The binder, an antibody Fv, covers a helical surface on a MerR family transcriptional regulator from Commensalibacter, where leucines and other nonpolar residues lie among glutamates and arginines.

Target sequence: MMTFEMFCLNLPEVTSAEIKIWIENQWLRPQEKDGNYLFQEIDEARVHLIIELRDDLGITEDAMSVVLNLLDQLYTTRRQMKYLCEVIATDHYPDTQQKLRHMMTQQVIVDL

Starting Fv: VH: QITLKESGPTLVKPTQTLTLTCTFSGFSKFDIFAEDSWIRQPPGKALEWLASIEFVGYKEYNPSLKSRLTVTKDTSKNQVVLTMTNMDPVDTATYYCARELGPSEVYWGQGTLVTVSS VL: DIQMTQSPSSLSTSVGDRVTITCRASQDVIFLLAWYQQKPGKAPKLLIYDADSLKSGVASRFSGSGSGTDFTFTISSLQPEDVATYFCQQSFNNPLTFGQGTKLEIK

The predicted pose of the binder on its target:
């Protein structure tokens, strides 16, 4: 856990003003304790993700909140699927394991 | 053409820090499910997974080596970097990088032999 | 950690023969198992993913089966170009772990 000042010193690619804006926009969500922000390694990774989306993938400021939200939901879903696989393996239900495999290999086409 | 290229020293002395770089070419920059890994293979032995880093920046390390490993990525250079501290002759191996885009889509570099000796 | 145990460790057989290699996981990995081919001085090549799914472009003589803890890799009719080391890999839990390999040779 590190303070805002230490966090900004470790990230010369961004300014402290940028970090404050990103927190205000909820693109970066550090822990808050006693009215102060505390930063972790995941917050550094998040900063680098925002930089990559902006600079390498050309995601505009207007779209950044939507893109970050979609990425968050997508990776949360992937982790939940891994957790479900772990539960199924622990319970040793072979029929459930085969059904899960069939469901995971089927494509879903959104009908609009 | 899709390629992965490992670069770094081929000979290091015991106690030194090894830094290896994997450079990716020919991949879409929109591969948002990419998971990049470092794997080593000691001569005549099984492959051993070292570390992984996801597109979103999440990292995982082999628990037996975690205190010696750091994985980072440099998105502007299309590179993933492995640092391994306190090298020992038992760490002599071919080091590979790999990129997984899905269960059927895995790309490997050619590997680089790193020899640790006095 | 999930240990992957392969059998046999080496195998010498004739062109046209059926080859069978087994892999046992120390705990249930459901179907999250891959089979790789590795030739000397080369990177591993993925043949089979998700226990029994053949990777696109891989010859149909290669197949896989099994689930849970016991898995089988089969070459239906050995060809000269199949001389290599073959190993399994589980992707169920970290650390990702590999079988020790089966060295396949032609008599």
């Amino acid at each position: 856990m590190m303070t805002f000042e230490m966090f900004c010193l470790n990230l010369p690619e961004v300014t402290s003003a940028e970090i404050k804006i990103w927190i205000e926009n909820q693109w970066l969500r550090p822990q808050e304790k006693d009215g102060n922000y505390l930063f972790q390694e995941i917050d550094e990774a998040r900063v680098h993700l925002i930089i990559e989306l902006r600079d390498d993938l050309g995601i505009t400021e207007d779209a950044m909140s939507v893109v970050l939200n979609l990425l968050d939901q997508l990776y949360t879903t992937r982790r939940q699927m891994k957790y479900l696989c772990e539960v199924i393996a622990t319970d040793h239900y072979p029929d459930t394991q085969q059904k899960l495999r069939h469901m995971m290999t089927q494509q879903v086409i959104v009908d609009l | 053409q899709i390629t992965l290229k490992e670069s770094g020293p081929t000979l290091v002395k015991p106690t030194q820090t090894l830094t290896l770089t994997c450079t990716f070419s020919g991949f879409s920059k929109f591969d948002i499910f990419a998971e990049d890994s470092w794997i080593r293979q000691p001569p005549g032995k099984a492959l051993e997974w070292l570390a992984s880093i996801e597109f979103v920046g999440y990292k995982e390390y082999n628990p037996s080596l975690k205190s010696r490993l750091t994985v980072t990525k440099d998105t502007s250079k299309n590179q993933v970097v492995l640092t391994m501290t306190n090298m020992d002759p038992v760490d002599t191996a071919t080091y590979y990088c790999a990129r997984e885009l899905g269960p059927s889509e895995v790309y490997w570099g050619q590997g680089t032999l790193v020899t640790v000796s006095s | 950690d999930i240990q992957m145990t392969q059998s046999p460790s080496s195998l010498s057989t004739s062109v046209g023969d059926r080859v069978t290699i087994t892999c046992r996981a120390s705990q249930d990995v459901i179907f999250l198992l891959a089979w790789y081919q590795q030739k000397p001085g080369k990177a591993p090549k993925l043949l089979i993913y998700d226990a029994d799914s053949l990777k696109s472009g891989v010859a149909s003589r290669f197949s896989g089966s099994g689930s849970g803890t016991d898995f089988t890799f089969t070459i239906s009719s050995l060809q000269p170009e199949d001389v290599a080391t073959y190993f399994c890999q589980q992707s169920f839990n970290n650390p990702l772990t590999f079988g020790q390999g089966t060295k396949l040779e032609i008599k």

All structures and binding outcomes here are computed, not measured. Numbering runs sequentially along each chain and follows no antibody scheme. Binder residues are labelled heavy-chain or light-chain, and unlabelled ones belong to the target.

## Round 1: light-chain F31W/D50Q

Light-chain F31, in CDR-L1, rests against target R101 and M104, while light-chain D50, in CDR-L2, has a backbone hydrogen bond with R101. With tryptophan and glutamine in their places, the binder is predicted to outperform the start and becomes the incumbent, the design that receives the next edits.

The tryptophan keeps both contacts and adds Q97 and L100, and the glutamine keeps the backbone bond. The larger ring plausibly buries more surface, though the two edits are not separated.

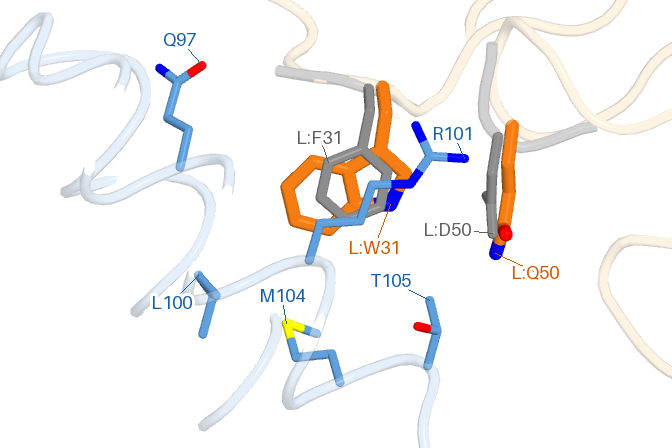
Light-chain F31W/D50Q by Q97, L100, R101 and M104, with old side chains gray, new ones orange and target residues blue. Only one of the repeated predictions is pictured each time, with dashes for its possible hydrogen bonds; the text goes by what most predictions agree on, which may be fewer bonds.

## Round 2: heavy-chain G57S/light-chain I30L

Heavy-chain G57, in CDR-H2, grazes A45, and light-chain I30 lies against C85, A89 and Q97. The predicted effect on affinity is detrimental, so the incumbent stays.

The serine meets A45 and the leucine keeps the same partners. Elsewhere contacts shift, with CDR-H1 losing L57 and a backbone hydrogen bond to Y75. Replacing glycine may displace the heavy-chain loops, but either edit could be responsible.

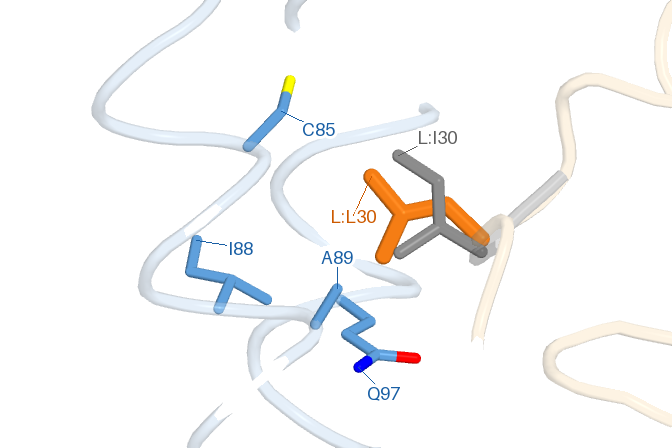
Light-chain I30L beside C85, I88, A89 and Q97.

## Round 3: heavy-chain F33I/light-chain Q50D

Heavy-chain F33, in CDR-H1, contacts L74 and R78, and light-chain Q50 holds the backbone bond to R101. What this variant does to modelled binding is improve it, and both edits carry forward.

The isoleucine keeps L74 and makes a backbone hydrogen bond with R78, while the restored aspartate still bonds to R101. Neighbouring heavy-chain I32 gains L49, E52 and L53, although a few other contacts go. A smaller side chain may let the loop settle against those leucines.

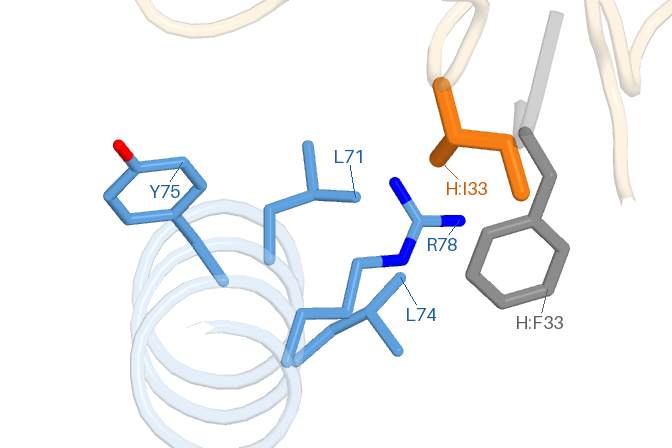
Heavy-chain F33I among L71, L74, Y75 and R78.

## Round 4: heavy-chain G57I/light-chain F92L

Heavy-chain G57 skims I42 and A45, and light-chain F92, in CDR-L3, covers C85, E86 and A89. The thing to know about this pair is that it weakens the predicted interaction, so it is dropped.

The leucine keeps the ring's partners. The isoleucine presses on A45, while heavy-chain E54 loses its hydrogen bond to Y75 and heavy-chain V56 loses contact with that ring. Added bulk may be shifting CDR-H2.

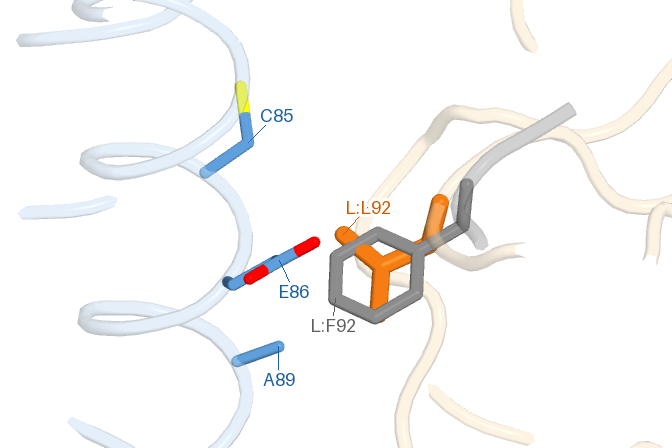
Light-chain F92L against C85, E86 and A89.

## Round 5: light-chain F92L

Now light-chain F92, over C85, E86 and A89, changes alone. In this binder, the edit boosts predicted binding and joins the incumbent.

Leucine touches the same residues, so the contacts do not explain the gain, though its shape may suit the helix better. This variant also pins the loss in round 4 on heavy-chain G57I, the only difference between the two.

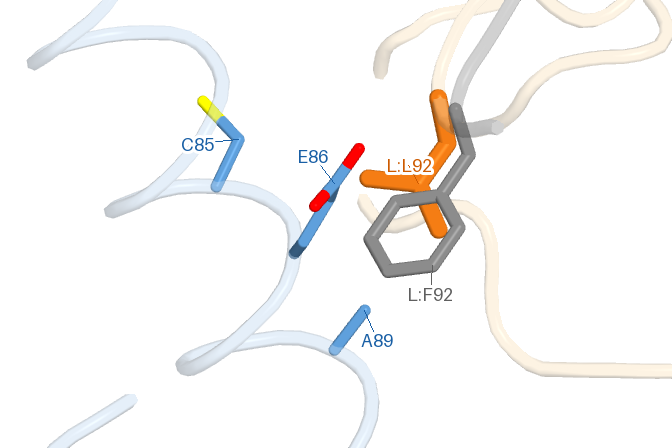
Light-chain F92L with C85, E86 and A89.

## Round 6: heavy-chain Y58T/light-chain L32P

Heavy-chain Y58 leans on I42 and Y75, and light-chain L32 on C85. The edited binder is predicted to underperform the incumbent by a wide margin.

Threonine hydrogen-bonds to Y75 but gives up the aromatic packing, and proline has no stable contact with the target. Both chains lose nonpolar contact, and proline may also distort CDR-L1.

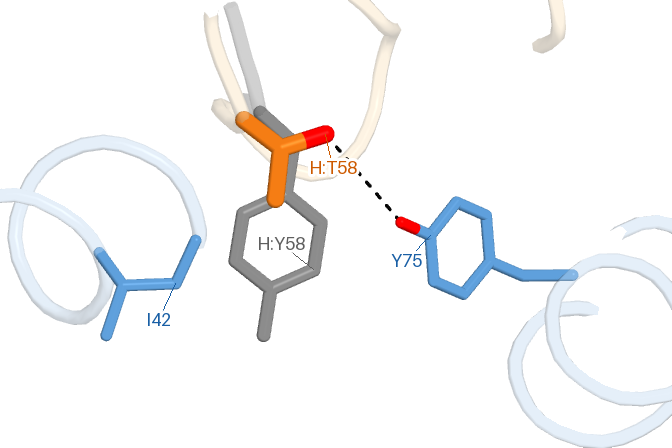
Heavy-chain Y58T near I42 and Y75.

## Round 7: heavy-chain E54F/light-chain L92I

Heavy-chain E54 lies against Y75, hydrogen-bonds to it and forms a salt bridge with R79. Light-chain L92 spans C85, E86 and A89. The expected effect on affinity is detrimental.

Phenylalanine still touches Y75 and R79 but can make neither polar bond, and isoleucine no longer reaches A89. Either loss could outweigh the contacts gained nearby.

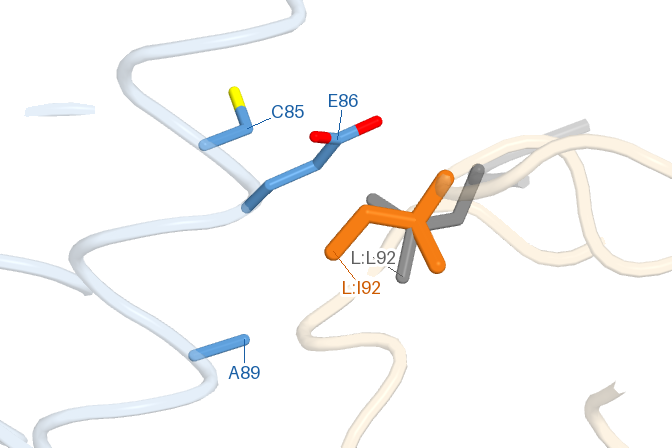
Light-chain L92I beside C85, E86 and A89.

## Round 8: light-chain L92S/N93L

Light-chain L92 sits on C85, E86 and A89, and light-chain N93 hydrogen-bonds to E86. What these edits do to computed binding is reduce it sharply.

Serine only brushes C85 and A89, and the new leucine touches E86 without a hydrogen bond. Serine is probably too small and polar to cover this patch, though its share of the loss is unknown.

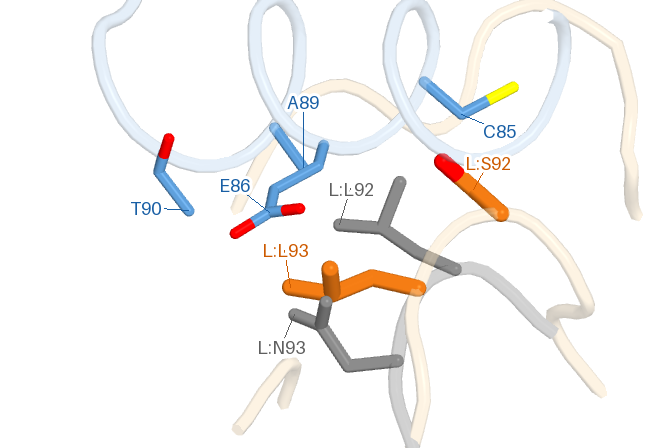
Light-chain L92S/N93L by C85, E86, A89 and T90.

## Round 9: heavy-chain V56S

Heavy-chain V56, in CDR-H2, rests on Y75. The point about this edit is that it greatly weakens the modelled interaction.

Serine still contacts Y75, but the hydrogen bond from heavy-chain E54 to that tyrosine disappears. Valine's methyl groups likely give the ring a better nonpolar surface and help keep the neighbouring bond aligned.

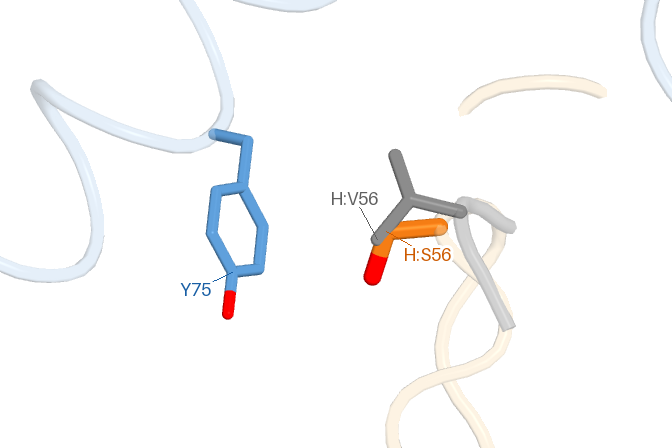
Heavy-chain V56S next to Y75.

## Round 10: heavy-chain F55L/light-chain W31F

Heavy-chain F55 contacts L71 and Y75, and light-chain W31 contacts R101 and M104. In this binder, the pair reduces predicted binding severely.

The leucine moves to L49, and heavy-chain I32 loses L49, E52 and L53. The light-chain phenylalanine keeps its partners and adds L100, which makes the heavy-chain rearrangement the likelier cause without proving it.

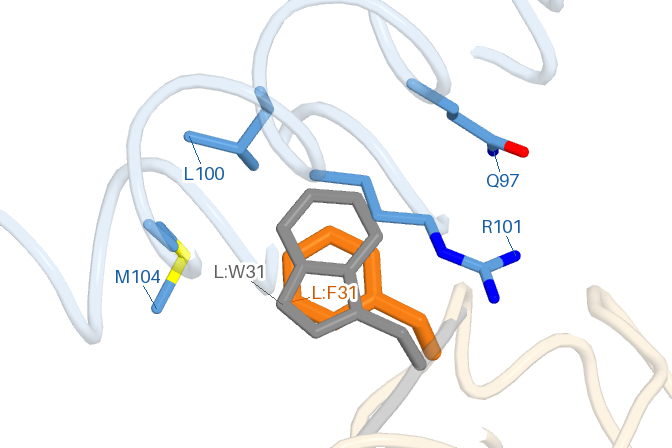
Light-chain W31F among Q97, L100, R101 and M104.

## Round 11: light-chain L32I/L92V

Both leucines touch C85, and light-chain L92 also reaches E86 and A89. This variant is computed to underperform the incumbent.

Both replacements make only glancing contact. Isoleucine and valine branch closer to the backbone than leucine, so reach and shape appear to matter here as well as hydrophobicity.

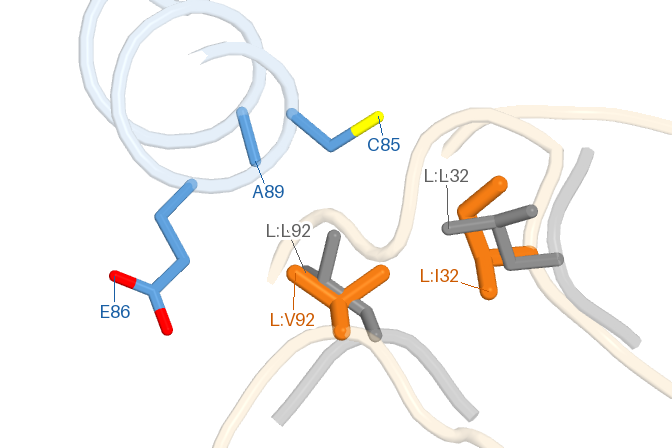
Light-chain L32I/L92V facing C85, E86 and A89.

## Round 12: heavy-chain I32L/light-chain L32D

Heavy-chain I32 nestles among L49, E52, L53 and L57, while light-chain L32 meets C85. The predicted effect on affinity is strongly detrimental.

The leucine retains only E52 and L57, and the aspartate finds no lasting partner. Heavy-chain hydrogen bonds to R78 and Y75 also go. Altered branching may unseat CDR-H1, and a carboxylate is probably a poor match for C85.

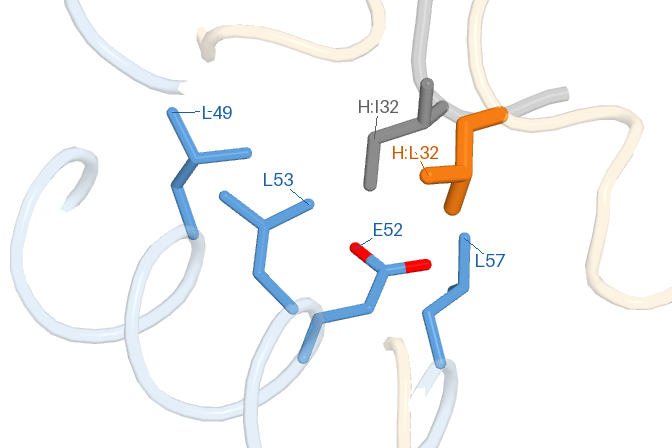
Heavy-chain I32L with L49, E52, L53 and L57.

## Round 13: heavy-chain F55S

Heavy-chain F55 lies across L71 and Y75. What serine does to expected binding is cut it steeply.

It makes only marginal contact with Y75. Heavy-chain I32 also loses L49 and L53, and heavy-chain I33 its backbone bond to R78. Together with round 10, this suggests that the ring both fills space against the target and supports CDR-H1.

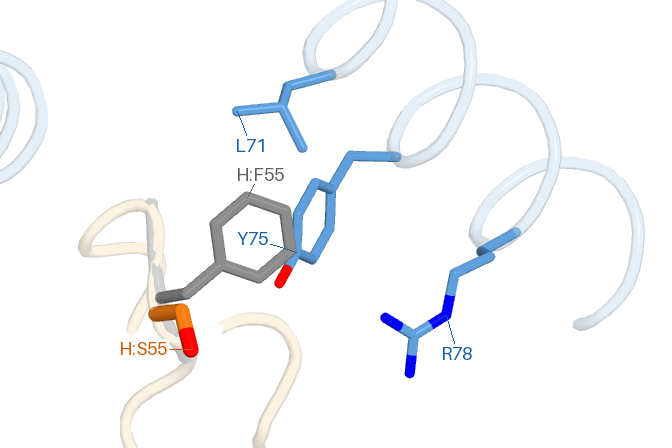
Heavy-chain F55S near L71, Y75 and R78.

## Round 14: heavy-chain G57I/light-chain L92F

Heavy-chain G57 lies just within reach of I42 and A45, and light-chain L92 covers C85, E86 and A89. The thing to note is that this pair weakens the predicted interaction a great deal.

Phenylalanine keeps the same partners. Isoleucine contacts A45 and L49, while heavy-chain I32 loses L49, E52 and L53, possibly through crowding. Rounds 4 and 5 already count against each edit.

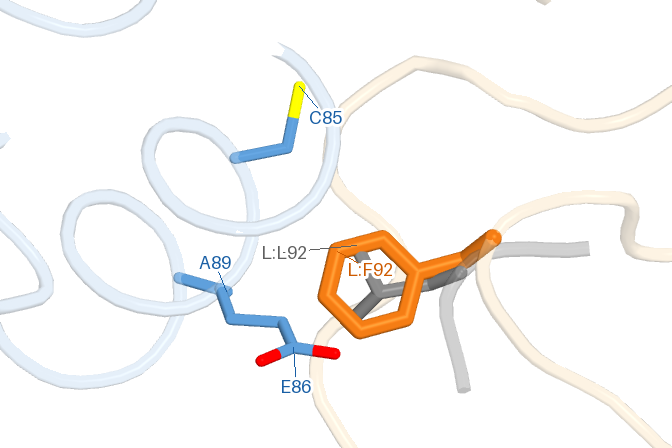
Light-chain L92F against C85, E86 and A89.

## Round 15: light-chain N93G/N94T

Light-chain N93 hydrogen-bonds to E86, and light-chain N94 grazes K82. In this binder, the edits do not appreciably alter predicted binding, and the incumbent stays.

Neither new residue holds a contact with the target. The E86 bond seems to be worth little, perhaps because water can readily replace it.

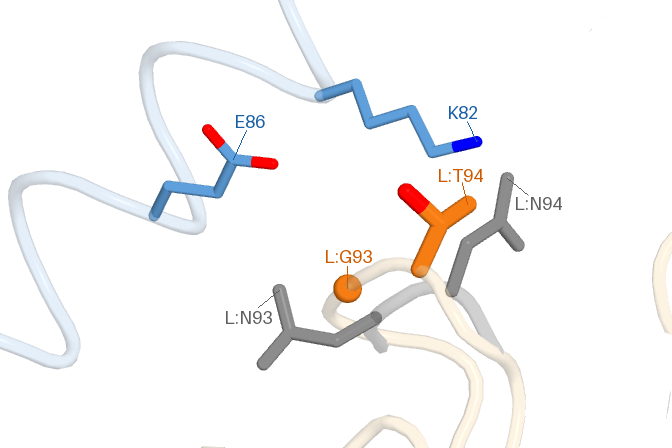
Light-chain N93G/N94T near K82 and E86.

## Round 16: heavy-chain G57L/light-chain N94T

Heavy-chain G57 lightly touches I42 and A45, as light-chain N94 does K82. The variant is predicted to fall far short of the incumbent.

Leucine presses against I42 and A45, and threonine has no steady partner. Heavy-chain I32 loses L49 and L53, and heavy-chain E54 its hydrogen bond to Y75. Since the threonine is part of the neutral pair in round 15, crowding by the leucine is the likelier cause.

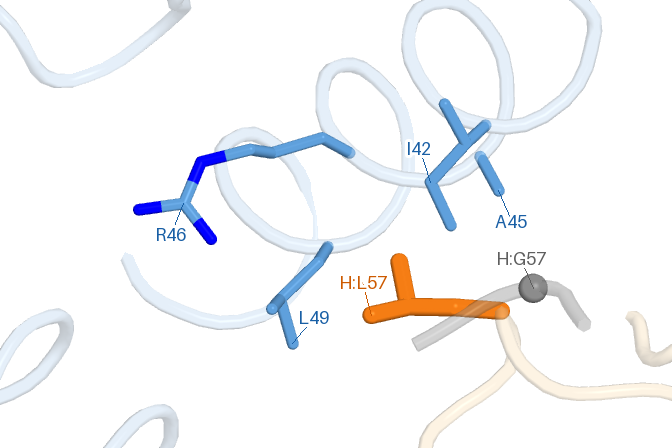
Heavy-chain G57L beside I42, A45, R46 and L49.

## What the predictions favor

The best design overall comes from round 5 and carries heavy-chain F33I with light-chain F31W/F92L. It is predicted to bind far better than the start, with moderate confidence in the modelled interface.

Final Fv: VH: QITLKESGPTLVKPTQTLTLTCTFSGFSKFDIIAEDSWIRQPPGKALEWLASIEFVGYKEYNPSLKSRLTVTKDTSKNQVVLTMTNMDPVDTATYYCARELGPSEVYWGQGTLVTVSS VL: DIQMTQSPSSLSTSVGDRVTITCRASQDVIWLLAWYQQKPGKAPKLLIYDADSLKSGVASRFSGSGSGTDFTFTISSLQPEDVATYFCQQSLNNPLTFGQGTKLEIK

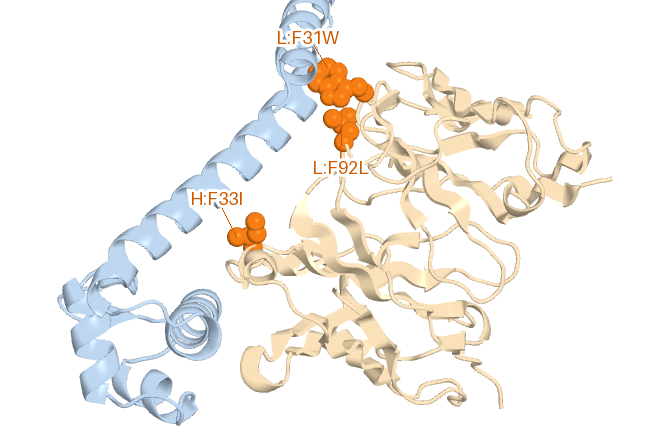
The final complex, with the target pale blue, the binder pale orange and side chains that differ from the start as orange spheres.

On the heavy chain, the predictions favor nonpolar packing around target Y75 and the nearby leucines. That means isoleucine at heavy-chain positions 32 and 33, an aromatic ring at 55, valine at 56 and tyrosine at 58, with glutamate at 54 to bond with target Y75 and R79. Heavy-chain position 57 is best left as glycine, since every variant with a side chain there gains local contact yet fares worse.

On the light chain, they favor tryptophan at 31 against target R101 and M104, and leucines at 32 and 92 over the patch from target C85 to A89. Light-chain positions 93 and 94 look more tolerant.

The firmest evidence is for heavy-chain F55, V56 and G57 and light-chain L92, as the other preferences rest on paired edits. The predictions argue against small polar or charged residues at the nonpolar contacts, against bulk opposite target A45, and against treating leucine, isoleucine and valine as interchangeable.